# A nanobody against an HD domain-containing protein

The starting design was a nanobody modelled against a mostly helical surface of an HD domain-containing protein from Dysgonomonas, with all three of its binding loops (CDRs) in contact.

Target sequence: MIWQLTKDKSWASIERQFSWVAEMKYVEQHKIHHAEGNVAIHTQMVLEEILKLSSFQNLDEQDKEILWAAALMHDIEKRSSSVI

Starting nanobody: QVQLVESGGGLVQAGGSLRLSCAASRSGLTVYLMGWYRQAPGKQRELVADISITGNIKYADSVKGRFTIARDNAKNTAYLQMNSLKPEDTAVYYCNALILSDYVRELWGQGTQVTVSS

Structure prediction before any mutation:
């Protein structure tokens, strides 16, 4: 049995499941390389890009869940995230 | 920019040992996967070993029991201990890492020559 943050990973579902996801659209993001205007848009783009990486697809299922969850939370954990 | 800094390698007689190191150049990164691929002249690049942030390890069948990978997450550094080296282990070894910063990136090192003489 592996740990998962959630089973249904659609954006609409995780917004309903987690209030901190639902609040992302109200957070401005000035340092996003992809010119996204808020954290929700940026986070969705990051999650979509992960699925395109062969190194992600080759991870064990537990590591996939951990990286996905970390990517979902990365700007929340990096409120002073000015480093690039 | 983030770079992978590789060290180790060189020439060794069959049966000998070498240790490779690979460090991400910037502190404060989260490195989800680190490992080595190798490429001998005229051959395709192949996975040798990798280790995930949770400590899950994969080895190529040809190196199992002889090579050991480990990582120090505090230093964003991986180590590949190569024992019982054979001439067929001769190749350029490339460090590879999957990192998260503003987005997920796959990074490659410059490559380290390993030559095993018979």
């Amino acid at each position: 049995m592996i740990w998962q943050l959630t089973k249904d990973k659609s954006w609409a579902s995780i917004e309903r499941q987690f209030s901190w996801v639902a609040e992302m659209k109200y957070v401005e993001q000035h340092k996003i390389h992809h010119a996204e205007g808020n954290v929700a848009i940026h986070t969705q783009m990051v999650l979509e890009e992960i699925l395109k990486l062969s190194s992600f697809q080759n991870l064990d299922e537990q590591d996939k869940e951990i990286l996905w969850a970390a990517a979902l939370m990365h700007d929340i954990e990096k409120r002073s995230s000015s480093v690039i | 920019q983030v770079q992978l800094v590789e060290s180790g390698g060189g020439l060794v007689q069959a049966g000998g040992s070498l240790r490779l190191s690979c460090a991400a150049s910037r502190s404060g990164l989260t490195v989800y996967l680190m490992g080595w691929y190798r490429q001998a002249p005229g051959k395709q690049r192949e996975l040798v070993a990798d280790i995930s942030i949770t400590g899950n390890i994969k080895y190529a069948d040809s190196v199992k029991g002889r090579f050991t990978i480990a990582r120090d997450n505090a230093k964003n550094t991986a180590y590949l201990q190569m024992n019982s080296l054979k001439p067929e282990d001769t190749a350029v070894y490339y460090c590879n890492a999957l990192i998260l910063s503003d987005y997920v990136r796959e990074l490659w090192g410059q490559g380290t020559q390993v030559t095993v003489s018979s």

Residues are numbered sequentially along each chain, not by an antibody scheme. CDR1 rested on target Leu59, Leu67 and Ala70, while CDR2 hydrogen-bonded to target Asn58, Asp60 and Asp63. CDR3 stretched from target Ser55 across a hydrophobic patch to His42 and His74. All structures and binding effects here were predicted by computer, and none was measured.

## Across CDR2 and CDR3

The first mutant combined T54I, K58T, V104L and E106D. Binder Thr54, Lys58 and Glu106 had hydrogen-bonded to target Asp63, Asn58 and Ser55, respectively, and binder Val104 had touched target Ile50 and Leu53. Predicted affinity fell sharply against the baseline, the best design so far. No reliable pose emerged, perhaps because several hydrogen bonds were disturbed at once.

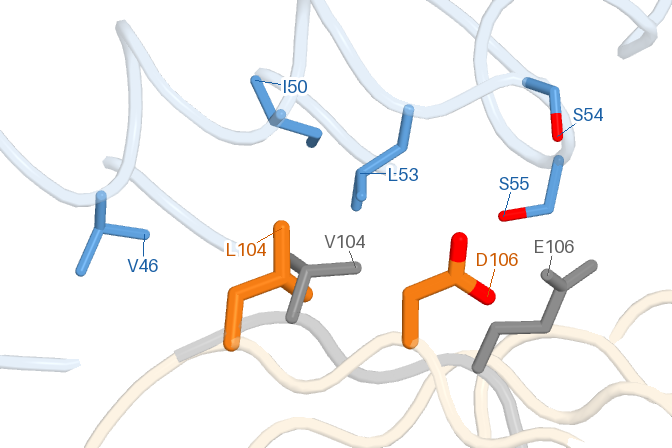
V104L and E106D, with old side chains gray, new ones orange, and target residues including Ile50, Leu53 and Ser55 blue. These views use one predicted model apiece and draw its polar contacts as dashes; the text counts only contacts that most of the models share.

The next mutant carried N56S, L100R, S101G and Y103W. Binder Asn56 had bonded to target Asp60, Leu100 had lain against target Ala70 and His74, Ser101 had grazed that histidine, and Tyr103 had touched target Val46. It came out ahead in the prediction and became the baseline. Binder Trp103 spread over target Glu36, His42, Met45 and Val46, while Arg100 hydrogen-bonded to target Ala71 and His74 and formed a salt bridge with Asp75. Binder Ser56 and Gly101 made little contact. The broader aromatic ring may have helped, but no edit could be credited alone.

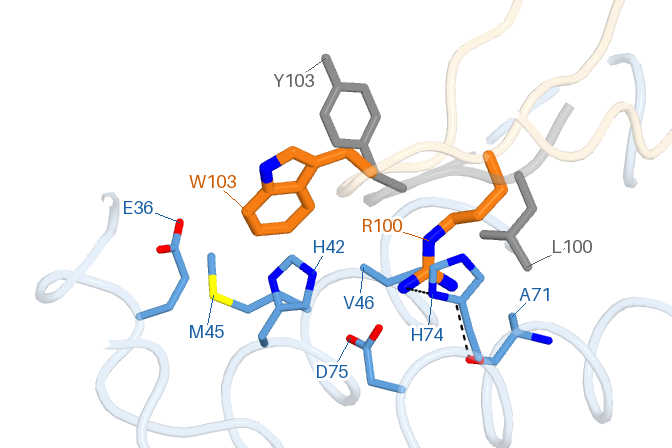
Y103W and L100R near target His42, Met45, Val46, His74 and Asp75.

## Along CDR3

R100T replaced the arginine that reached target Val46, Ala71, His74 and Asp75. The result was a predicted loss, with no dependable pose. Threonine, short and branched near the backbone, probably could not span the same surface.

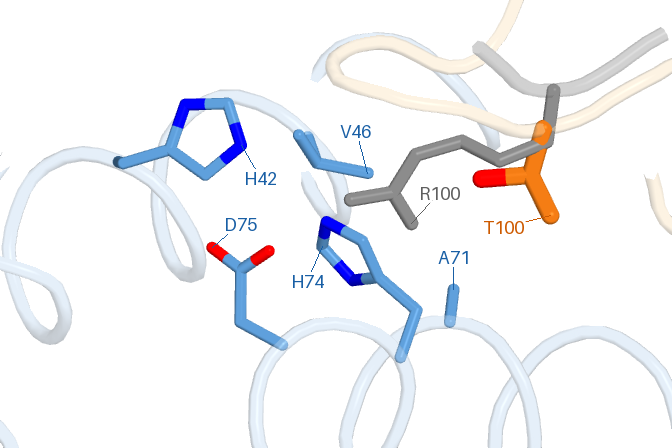
R100T beside target Val46, Ala71, His74 and Asp75.

N96K changed an asparagine that only brushed target Ser55. Predicted affinity rose, and the edit was kept. The longer lysine hydrogen-bonded to that serine, binder Leu98 settled against it, and binder Glu106 gained contacts with its backbone and with target Leu53. The added reach seemed to tighten this whole corner.

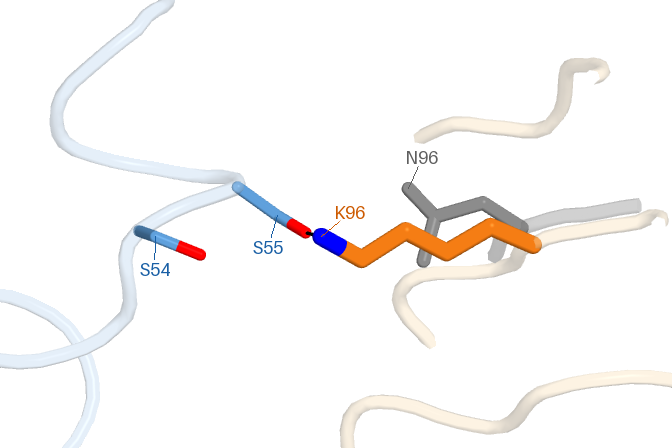
N96K beside target Ser54 and Ser55.

D102R reversed the charge of an aspartate that touched target His34 and bonded through its own backbone to target His42. The prediction hardly moved, so the baseline stood. Arginine kept the backbone bond and added a salt bridge to target Glu36, which evidently brought little net benefit.

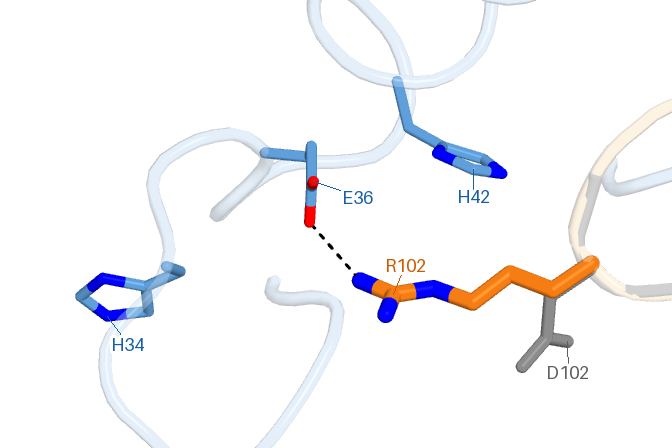
D102R with target His34, Glu36 and His42.

L98H altered the leucine lying against target Ser55. By the model, this mutant was far less likely to bind, and it could not be placed with confidence. A rigid, polar ring probably suited this spot poorly compared with an aliphatic side chain.

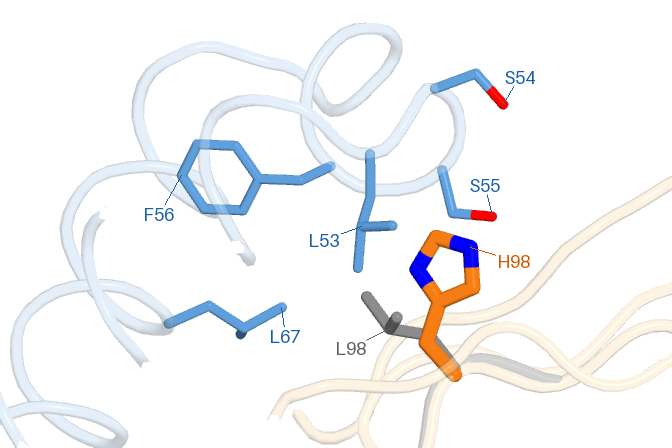
L98H laid onto the earlier pose, near target Leu53, Ser55 and Leu67.

## Around target Leu67 and His74

Y32H replaced a CDR1 tyrosine that touched target Ile50 and Leu67. It gave a predicted gain and joined the baseline. Binder His32 kept only the Leu67 contact, but binder Leu98 and Arg100 now also met that target leucine, although some contacts were lost elsewhere, including in CDR2. The smaller ring may have let CDR3 close in.

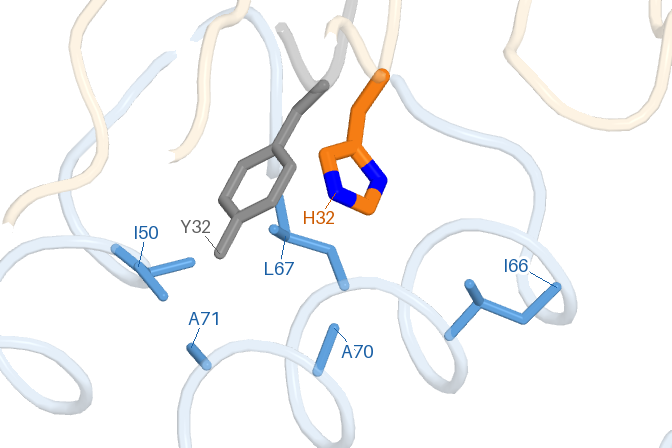
Y32H near target Ile50, Leu67 and Ala70.

D102N neutralized the aspartate, which in this baseline paired with target Lys78 but also lay near the like-charged target Asp75. Predicted affinity held level, and the edit was not kept. The backbone bond to target His42 survived, and losing an attraction along with a repulsion may have evened out.

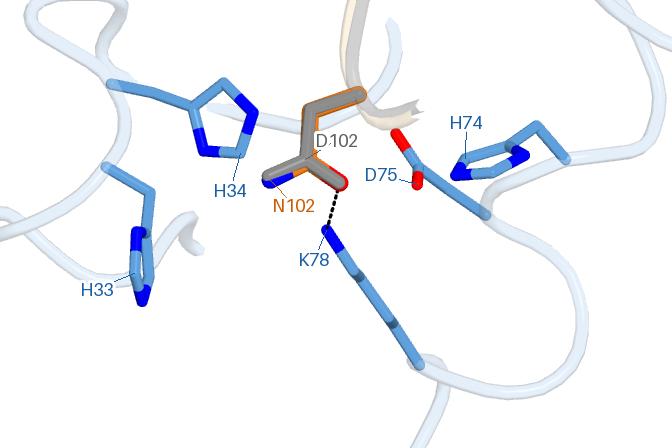
D102N near target His74, Asp75 and Lys78.

H32Y, K96E, L98D and R100L came together. Binder His32 had touched target Leu67, Lys96 had bonded to target Ser55, and Leu98 had contacted both. Binder Arg100 had lain along target Leu67, Ala70 and Ala71 and bonded to His74. The mutant came out far behind in the prediction. On the binder, Tyr32 and Leu100 still made nonpolar contacts and Asp98 bonded to target Ser55, but Glu96 had no lasting partner and Glu106 lost contacts. Two new carboxylates beside a hydrophobic patch were plausible culprits, though the mutant also undid the favorable Y32H.

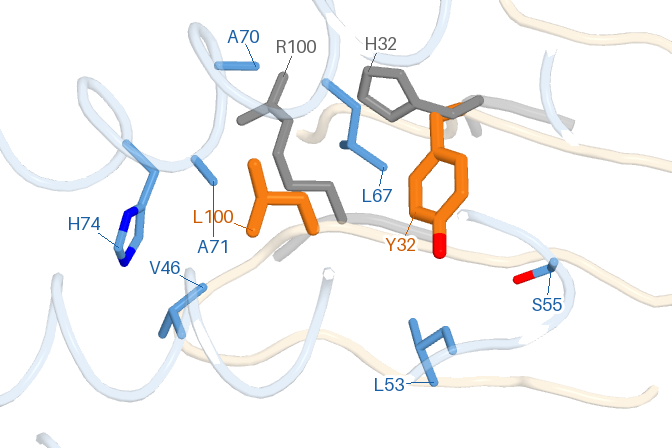
R100L and H32Y with target Leu67, Ala70, Ala71 and His74.

Another mutant joined H32L, I53T, T54W and L98H. Binder His32 and Leu98 had shared target Leu67, while binder Ile53 had skimmed target Asp63 and binder Thr54 had hydrogen-bonded to it. A large predicted loss followed, without a trustworthy pose. L98H had already been damaging alone and might have sufficed, so little could be learned about the other edits.

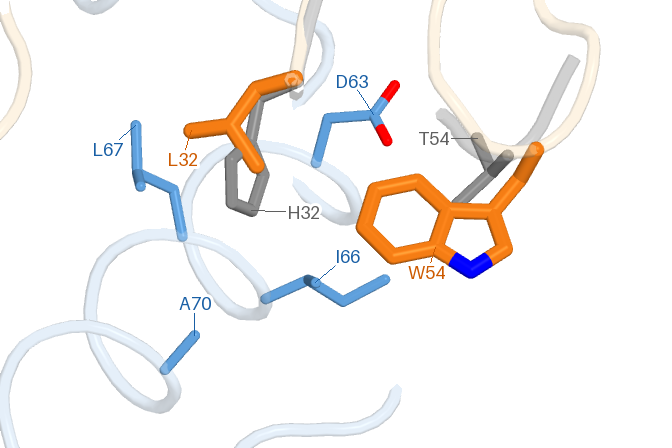
T54W and H32L laid onto the earlier pose, near target Asp63, Ile66 and Leu67.

## The CDR2 edge and the CDR3 tip

S56N restored asparagine where serine hydrogen-bonded to target Asp60. The mutant was about as likely to bind, by the model, and serine stayed. Asparagine made the same bond, suggesting that either polar side chain would serve.

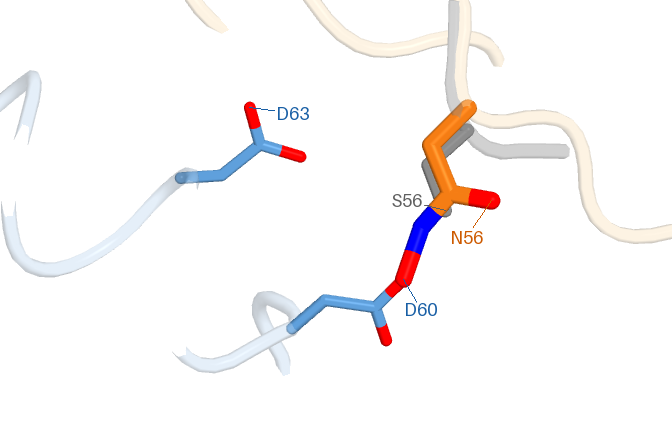
S56N beside target Asp60 and Asp63.

D102T exchanged the aspartate near target His42, Asp75 and Lys78 for threonine. It drew level with the baseline in the prediction and was set aside. Threonine touched target His34 and retained the bond to His42, a backbone interaction that apparently needed no particular side chain.

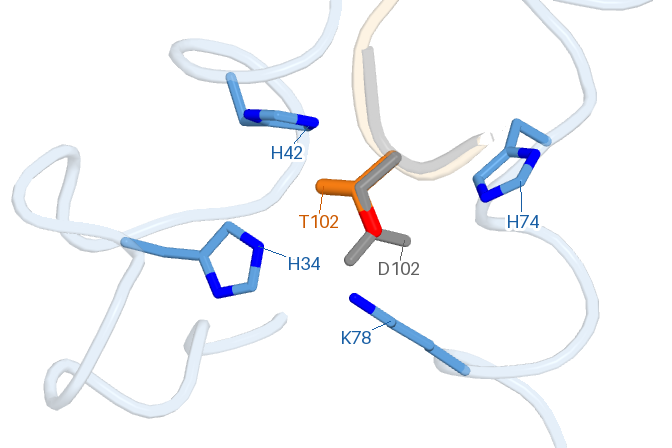
D102T with target His34, His42 and Lys78.

R100I substituted the arginine that ran along target Leu67, Ala70 and Ala71 to His74. Predicted affinity fell. Isoleucine held target Leu67 and Ala70 but missed Ala71 and His74. Binder Leu98 also lost target Leu67, while binder His32 picked up target Leu59 and Asp63. Like threonine, isoleucine branches at its beta carbon, a shape that may have fitted badly here.

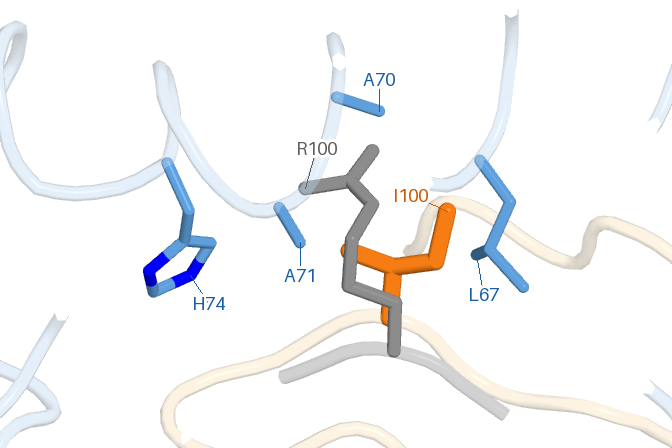
R100I against target Leu67, Ala70, Ala71 and His74.

G101S added a side chain to a glycine whose backbone bonded to target His74. There was no clear predicted change, and glycine was retained. Serine preserved the bond. Binder Asp102 lost both its salt bridge to target Lys78 and its closeness to target Asp75, again possibly an even trade.

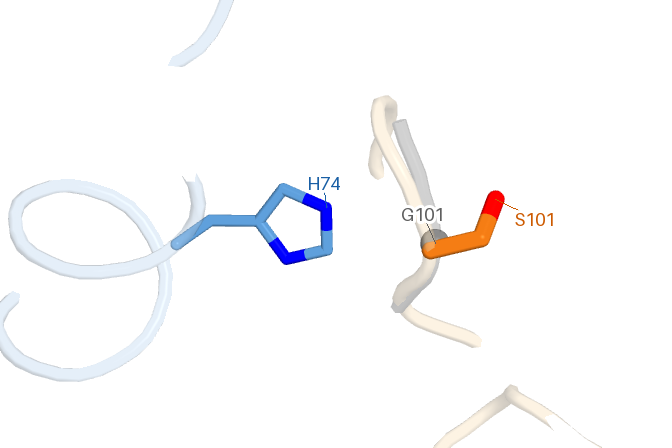
G101S beside target His74.

R100L put leucine in place of the arginine contacting target Leu67, Ala70, Ala71 and His74. Predicted affinity stayed about the same, and the baseline kept arginine. Leucine gave up the hydrogen bond but held the nonpolar contacts, including target Ala71, which isoleucine had missed. Shape therefore seemed to matter more than charge. The result also suggested that R100L was not the main cause of the loss when combined with H32Y, K96E and L98D.

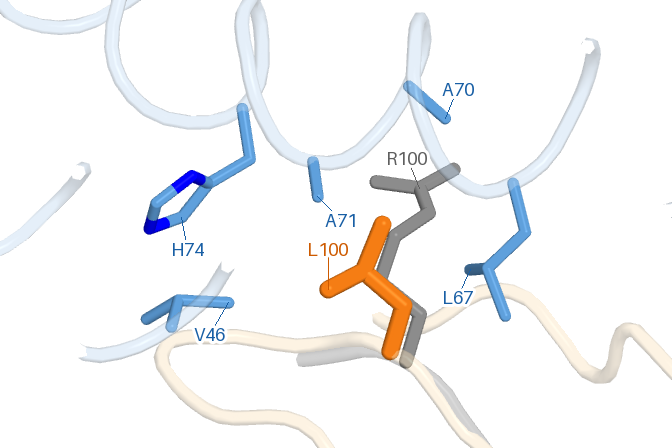
R100L against target Leu67, Ala70, Ala71 and His74.

D102L placed a nonpolar side chain where aspartate had paired with target Lys78, sat near target Asp75 and bonded through its backbone to target His42. The prediction showed no real gain or loss, so aspartate remained. Leucine shed both charge interactions, kept the backbone bond and leaned against target His42. As with the other edits here, the backbone appeared to matter more than the side chain.

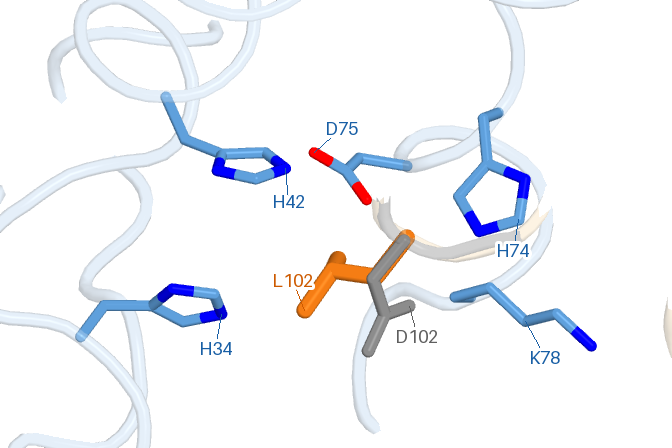
D102L near target His34, His42, Asp75 and Lys78.

S56H replaced the serine bonded to target Asp60. This mutant came out neither ahead nor behind in the prediction and was not adopted. Histidine rested against the aspartate without a hydrogen bond, implying that the bond contributed little.

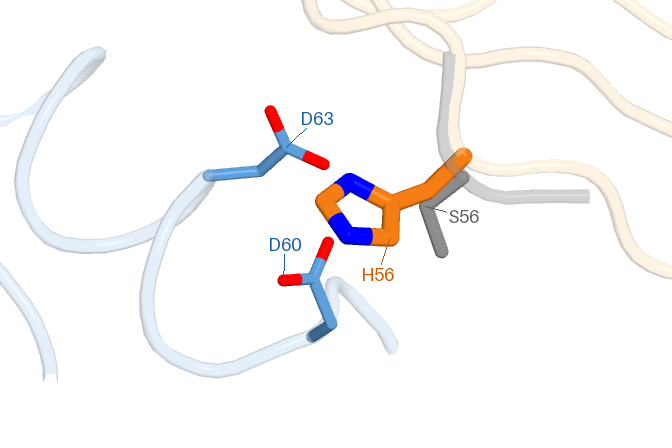
S56H beside target Asp60 and Asp63.

## The whole interface

The best design carried Y32H, N56S, N96K, L100R, S101G and Y103W. It came out far ahead of the start in the prediction, with a confidently modelled interface.

Final nanobody: QVQLVESGGGLVQAGGSLRLSCAASRSGLTVHLMGWYRQAPGKQRELVADISITGSIKYADSVKGRFTIARDNAKNTAYLQMNSLKPEDTAVYYCKALIRGDWVRELWGQGTQVTVSS

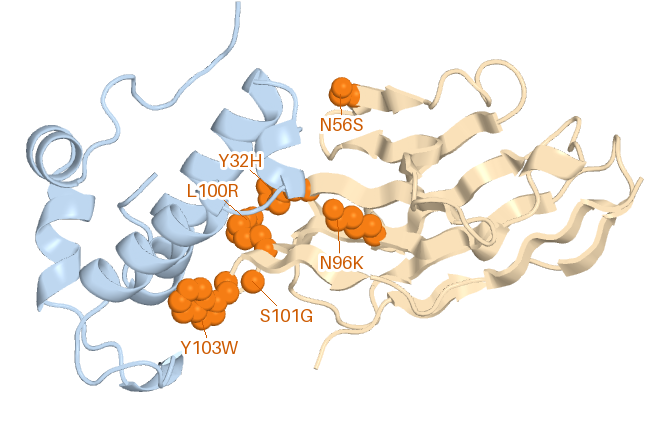
The final complex, with the target pale blue, the binder pale orange, and side chains that differ from the start as orange spheres.

The predictions favored a binder that covered the target's hydrophobic patch. Binder Trp103 lay on target His42, Met45 and Val46, and binder Val104 on target Ile50, Leu53 and Leu67, although neither position was tested alone. Around target Leu67, the preferred binder residues were histidine over tyrosine at 32, leucine over histidine at 98, and arginine or leucine at 100.

Polar contacts bordered this patch. Lysine was favored at binder position 96, where it joined Glu106 in bonding to target Ser55. Binder Ser52 and Thr54 offered hydroxyls to target Asp63, and binder Lys58 bonded to the backbone of target Asn58. Binder positions 56, 101 and 102 tolerated every single edit tried, the latter two bonding through their backbones.

The predictions disfavored beta-branched residues at binder position 100 and a polar ring at 98. Less certainly, because the edits came in groups, they argued against acidic residues at 96 and 98 and against bulky hydrophobic replacements for binder Thr54.